# An antibody Fv against IspD

The antibody covers a patch of loops and helices on its target, 2-C-methyl-D-erythritol 4-phosphate cytidylyltransferase (IspD) from Wigglesworthia glossinidia brevipalpis. This surface includes the N-terminus and mixes hydrophobic side chains with lysines and asparagines. All structures and binding outcomes here come from a predictive model, not from laboratory measurement.

Target sequence: MINHPEIIVIFPAAGIGKRMGYKYPKQYIKIKNKTILEHSISLFIDKIYVKKILIAINKKDYWFNKLSILKNKKINIVIGGKSRTESVISALKFVSKVDWVLVHDAVRPCLHKNDLNKLLKVINISPFGAILAAPIYDTVKKSYGNFISHTIKRNKLWRALTPQLFNLKILINCLKIITSKGEIITDESSALEKCGYKLNLVHGRSDNIKITYPEDLNFANFFINNIKE

Starting Fv: VH: QVQLVQSGAEVKKPGSSVKVSCKASGGTFSDYAMHWVRQAPGQGLEWIGQILPLFGIAEYNQKFKDKATITADESTNTAYMELSSLRSEDTAVYYCARQSFRGYEYLFDYWGQGTLVTVSS VL: DIQMTQSPSTLSASVGDRVTITCSASSSISNMHWYQQKPGKAPKLLIYAASSLESGVPARFSGSGSGTEFTLTISSLQPDDFATYYCQQHNSFPYTFGQGTKVEVK

Here is the predicted structure of the unmutated complex.
């Protein structure tokens, strides 16, 4: 009989990655002989508390079926939607018999296991969830067209990272509410915020980067070298 | 490389208790299950239970649920097993083993050297 | 509980012999392993997932089977192979081992 938490991990991976300039989705770019997607998944594969990994792919995805990681029993594919939110919702239809889900970006290949462990310890202290986040070091400016409007006080501001940890039932309900209102969100935690739930901030490493632009590949290559198992 | 070093042999009287330790090095402690397996003299291997240190939650073979208490200390990378109300049939070598993942399956590839617990009157 | 039944319990053999050890599970399993144990030592993983050799294990060892019936074979017994062998299911709690097969010098 299993008493420890069991968790399902969702990877929204249906995006097309226009900013990278490639003809194929950026999560399939290789660093050190593995795709960015495989690097982003690899930390979760061997964790006994991970029951299942759901990867939401584009309906026109021709690359995923060639990955050897598909042989892993934990890996399941779902067809994602036009948005990140639709892709997460599609994956949530296949989630059952767990209280907790993780949502992780398909293009964050540099996650350290100590950050993941810190995030997961929130299960013991919160009924709602938490996100990894890092402090903002640079001065933040609000724009008005091409001009500076004003400086935003960066004290107590954080960059939202992934993974993000959520109570399953709460996430499902919040996403239903947000989509029924037609609201656009950039991460799942904002859906819980808009529904009035308090989420923990967990201080994560700044090198947990999201690969967005071509220059991020060089940073990711360097940071992956520094990940210790 | 993962290494598991167990505490030394113990000689105990019936009715007492013993706490065996298993210190892990060379890898991650918190997010891999640590298991306990016993072997009575001249007998086979018997799974006692496991702990996942990240959550501090143990699972037990029903046979041992009232005999063994498994705990972990993340600060020292050490798992513990306490055996209570010792009887002569509890005399055995007790192994810790770390659960690892290979070929898409879980298995025990790292074992401690074993701790002999002798219960005599 | 999934019972693992090994046969034989003891086997006398000479160097060069072909040795076959069987293991039956009381219900169908997909995750089972073979371990070698020498006196005074911890068990050592030999074959995982029924048929995959652990790194450093000689090619004379092989595993086969699926479902409920599994076999460990040593094609030509060597002096280092005199030991006790255990099968183990890692499919569901409680994890269970076979009774062991002691391979002795004839």

Antibody residues are marked heavy or light and numbered sequentially along each chain. Each mutant is built on and compared with the incumbent, the best design so far.

## CDR-H2 and the target's N-terminus

Problem: Heavy Q50 only grazes target H4 and I48. What does heavy Q50W do?

Solution: The mutant ranks about level, so the incumbent stays. Tryptophan rests against target H4 while heavy I57 loses its contact there, suggesting a trade with little net gain.

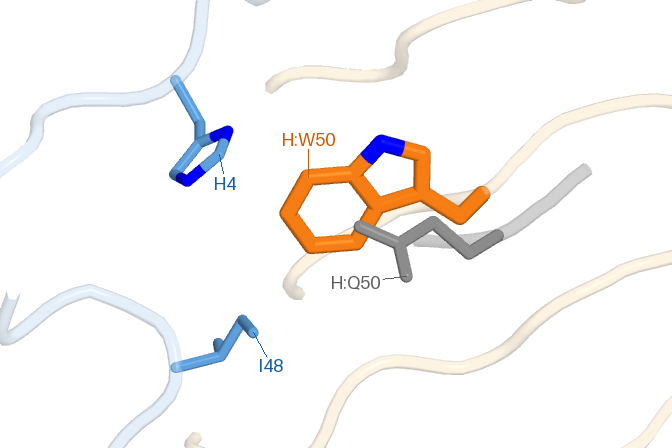
Heavy Q50W beside target H4 and I48, with the old side chain gray, the new one orange and target residues blue. Only one of the repeated predictions is pictured each time, with dashes for its possible hydrogen bonds; the description keeps to bonds found in a majority of the models.

Problem: How does heavy Q50Y fare, replacing the same glutamine at the edge of target H4 and I48?

Solution: It is predicted to strengthen binding and is carried forward. Tyrosine lies against both target residues and hydrogen-bonds to H4, while heavy E59 adds a hydrogen bond to target N3. Since tryptophan brings no advantage, fit and a well-placed hydroxyl probably matter more than bulk.

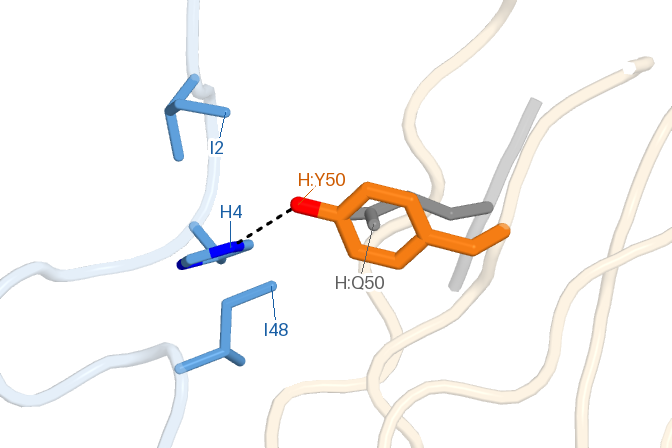
Heavy Q50Y with target I2, H4 and I48.

## Around target K47

Problem: Heavy D31 touches target K47 and N117, forming a salt bridge with the lysine. What follows from heavy D31Q?

Solution: The change is expected to hurt badly and is dropped. The model cannot place this antibody reliably. Glutamine is polar but neutral, so the missing charge is a plausible cause.

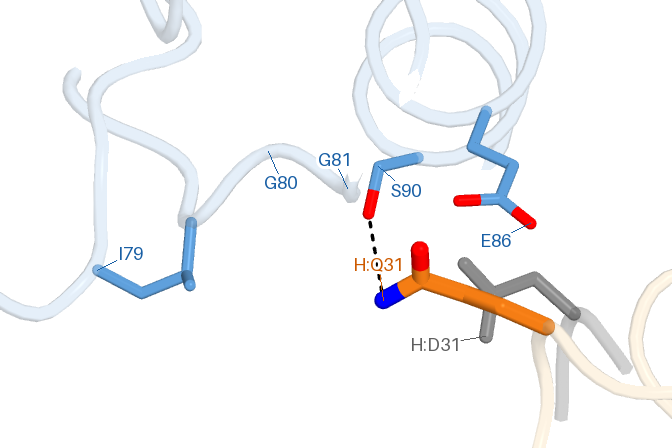
Heavy D31Q, with the incumbent overlaid on the mutant's pose and target I79, G80, G81, E86 and S90 drawn.

Problem: Heavy Y106 hydrogen-bonds to target K74 and the backbone of target K47. How does heavy Y106V compare?

Solution: It ranks far lower, and tyrosine stays. No dependable binding arrangement emerges, perhaps because valine has neither the reach nor the hydroxyl to link those target loops.

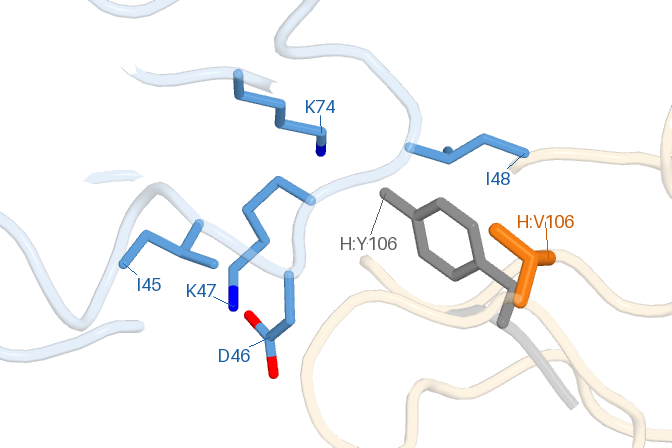
Heavy Y106V with target I45, D46, K47, I48 and K74.

Problem: Heavy D31S puts a small polar residue in place of the aspartate beside target K47 and N117. What is the effect?

Solution: Serine is predicted to impair binding severely and is set aside. The antibody's position is again uncertain. With both a longer and a shorter neutral residue faring poorly, the salt bridge looks important.

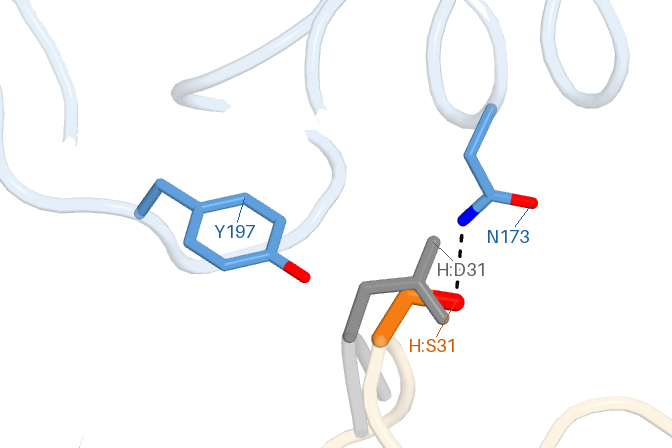
Heavy D31S, with the incumbent overlaid on the mutant's pose and target N173 and Y197 drawn.

## The hydrophobic patch and the CDR-H3 tip

Problem: Heavy L52 contacts target H4, I48 and Y49, and heavy F55 sits against target P5, Y49, L120 and I123. What happens with heavy L52F plus heavy F55V?

Solution: The pair is predicted to destabilize the complex greatly and is not kept. Its contacts are too uncertain to read. Phenylalanine may crowd one site, or valine underfill the other, but neither change is tested alone.

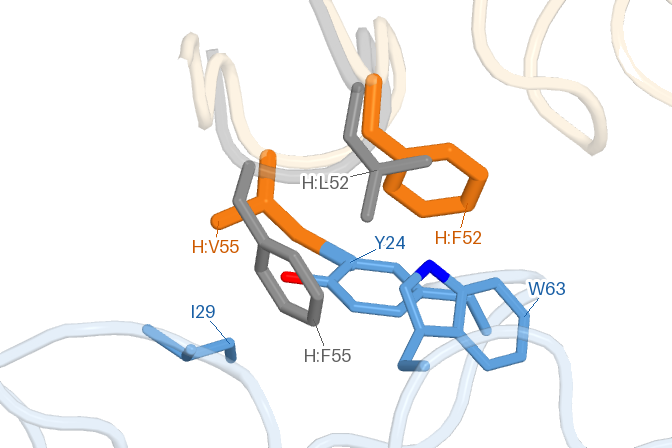
Heavy L52F and F55V, with the incumbent overlaid on the mutant's pose and target Y24, I29 and W63 drawn.

Problem: Heavy L52I reshapes the leucine on target H4, I48 and Y49. Heavy Y104S accompanies it, replacing a tyrosine that touches target K71 and N72 and hydrogen-bonds to the backbone of target S68. Where does this mutant rank?

Solution: It ranks higher and becomes the incumbent. Isoleucine keeps the leucine's partners, while serine meets target K73 and hydrogen-bonds to its backbone. Heavy F55 loses touch with target I123. A smaller residue may let CDR-H3 settle more comfortably, though either change could account for the gain.

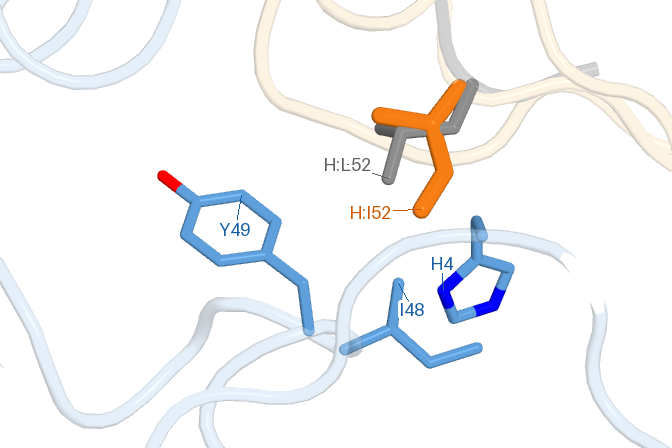
Heavy L52I with target H4, I48 and Y49.

## The rim and the CDR-H3 shoulder

Problem: Heavy T28 touches and hydrogen-bonds to target K113, and light F93 leans on target I2. What do heavy T28E and light F93V do together?

Solution: They are predicted to weaken binding, and neither is retained. Heavy E28 and D31 both form salt bridges with target K113, but light V93 finds no lasting partner. Heavy E59 also loses a hydrogen bond to target N3, and heavy F101 leaves target I45. These losses may outweigh the added charge pairing.

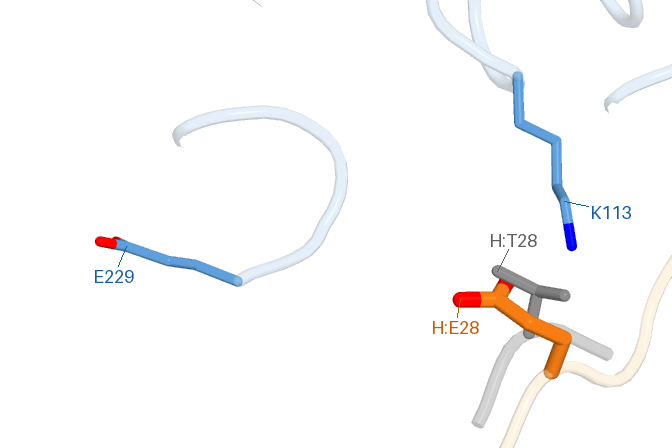
Heavy T28E with target K113 and E229.

Problem: Heavy F101 lies against target I45, D46 and N72, and light F93 against target I2. What if they change together, as heavy F101L and light F93L?

Solution: Predicted binding is essentially unchanged, and the incumbent stands. The leucines keep those contacts except target N72, which the backbone of heavy G103 now hydrogen-bonds. Small adjustments along CDR-H3 may compensate for the missing ring.

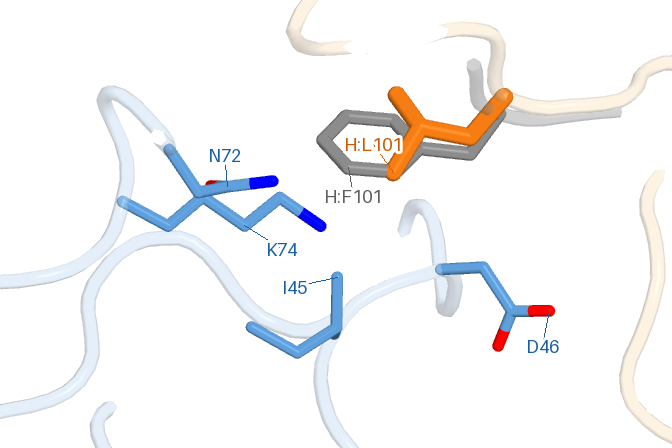
Heavy F101L with target I45, D46, N72 and K74.

Problem: Heavy L54 nestles among target Y49, N117, L120 and K121, while heavy F101 meets target I45, D46 and N72. How does heavy L54Y with heavy F101W fare?

Solution: This mutant ranks much lower and is discarded. It has no trustworthy placement, so contacts cannot explain the result. Either larger side chain might exceed the available room.

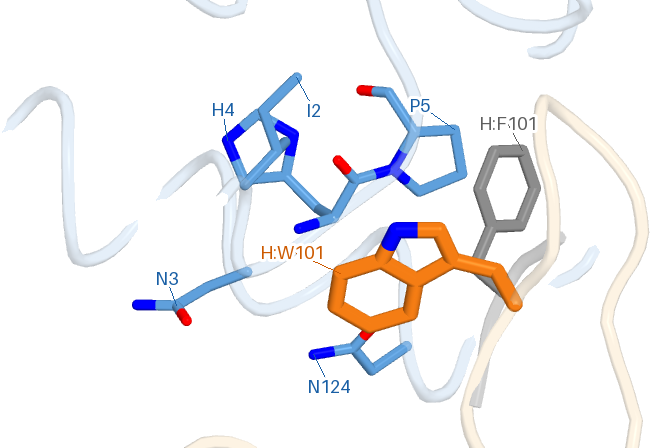
Heavy F101W, with the incumbent overlaid on the mutant's pose and target I2, N3, H4, P5 and N124 drawn.

Problem: Heavy F101Y adds a hydroxyl to the ring on target I45, D46 and N72, and light F93Y adds one to the ring on target I2. What results?

Solution: The combination is expected to help, and both changes are carried forward. Heavy Y101 keeps the earlier contacts, reaches target K74 and hydrogen-bonds to target N72. Light Y93 still rests on target I2. The new hydrogen bond is a possible explanation, but the contributions are not separated.

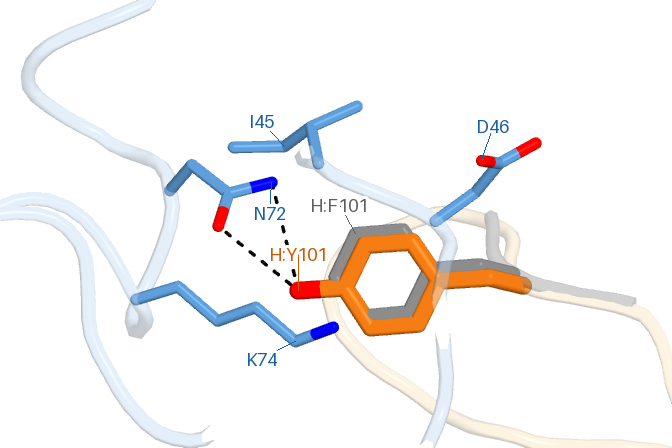
Heavy F101Y with target I45, D46, N72 and K74.

## Along target I2, N3 and H4

Problem: Heavy Y50 hydrogen-bonds to target H4 and contacts both it and target I48, while heavy I57 touches target N3 and H4. What comes of heavy Y50T with heavy I57H?

Solution: Together they are predicted to weaken binding sharply, leaving the incumbent in place. Histidine preserves the isoleucine's contacts, but threonine makes no consistent contact, and packing elsewhere on target I2, I48 and Y49 thins. Losing the tyrosine plausibly loosens the region, although the histidine may contribute.

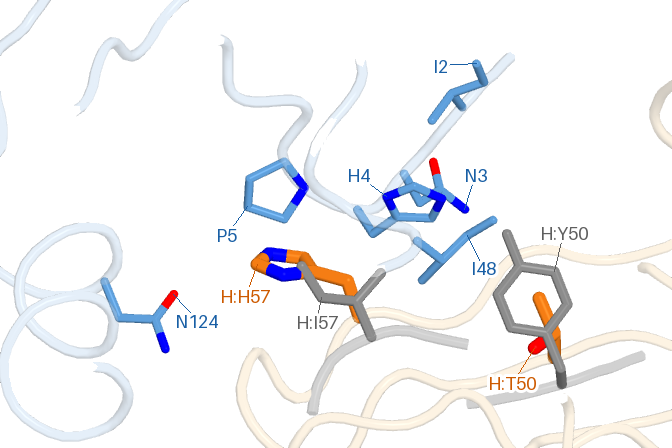
Heavy Y50T and I57H with target I2, N3, H4, P5, I48 and N124.

Problem: Heavy E59 runs along target I2, N3 and H4, hydrogen-bonding to the backbone of the latter two and to the asparagine's side chain. What does heavy E59V do?

Solution: The ranking hardly moves, and glutamate remains. Valine touches only target H4, but the backbone of heavy A58 picks up a hydrogen bond to target N3. The glutamate's bonds may be replaceable, or may barely repay the cost of shedding water.

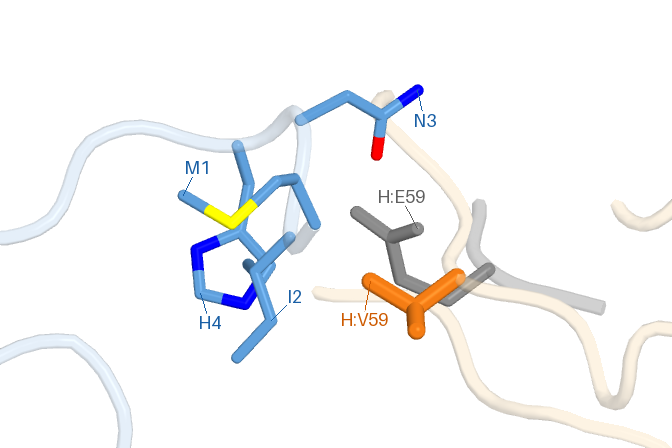
Heavy E59V with target M1, I2, N3 and H4.

Problem: Heavy Y50L replaces the tyrosine that sits on target I48 and hydrogen-bonds to target H4, while light Y93F restores the original ring on target I2. How does the pair compare?

Solution: It is predicted to impair binding and is not adopted. Leucine merely brushes target I48 and loses target H4, whereas light F93 keeps its contact. This points toward heavy position 50 as the cause, without isolating it.

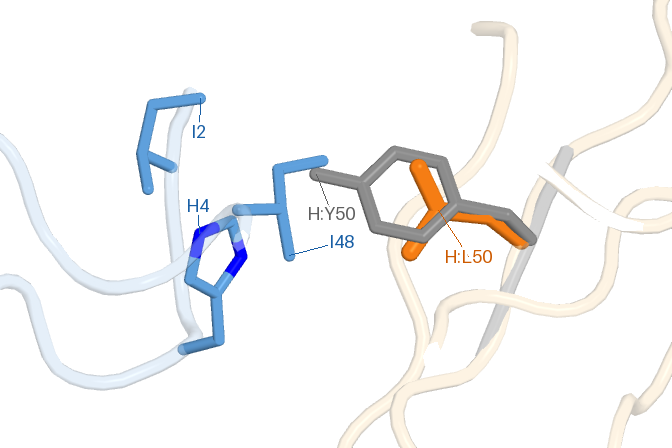
Heavy Y50L with target I2, H4 and I48.

## The whole interface

The best design overall carries heavy Q50Y, L52I, F101Y and Y104S with light F93Y. It ranks far higher than the start, and its interface is modelled with confidence.

Final Fv: VH: QVQLVQSGAEVKKPGSSVKVSCKASGGTFSDYAMHWVRQAPGQGLEWIGYIIPLFGIAEYNQKFKDKATITADESTNTAYMELSSLRSEDTAVYYCARQSYRGSEYLFDYWGQGTLVTVSS VL: DIQMTQSPSTLSASVGDRVTITCSASSSISNMHWYQQKPGKAPKLLIYAASSLESGVPARFSGSGSGTEFTLTISSLQPDDFATYYCQQHNSYPYTFGQGTKVEVK

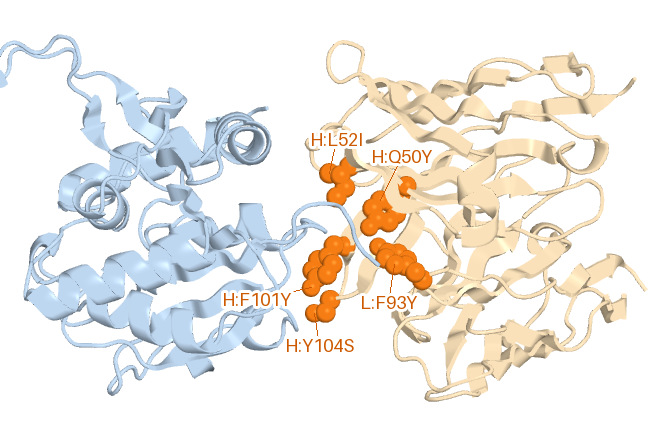
The final complex, with the target pale blue, the antibody pale orange and side chains that differ from the start as orange spheres.

The predictions favor an interface carried mainly by the heavy chain, with tyrosines that both pack and hydrogen-bond: heavy Y50 at target H4 and I48, heavy Y101 around target D46 and N72, and heavy Y106 between target K47 and K74. They also favor an acidic residue at heavy 31, facing target K47.

Around these, the preferred design has hydrophobic heavy I52, L54 and F55 over target I48, Y49 and L120, a small polar residue at heavy 104, and a side chain at light 93 long enough to reach target I2. These preferences, like that for heavy Y101, rest on paired changes. Heavy 59 appears more tolerant, accepting valine despite the lost hydrogen bonds.

The predictions argue against neutralizing heavy D31 or shortening heavy Y106 to valine. Less directly, they disfavor nonaromatic residues at heavy 50, a ring at heavy 52 combined with a small residue at heavy 55, and enlarging heavy 54 and 101 together.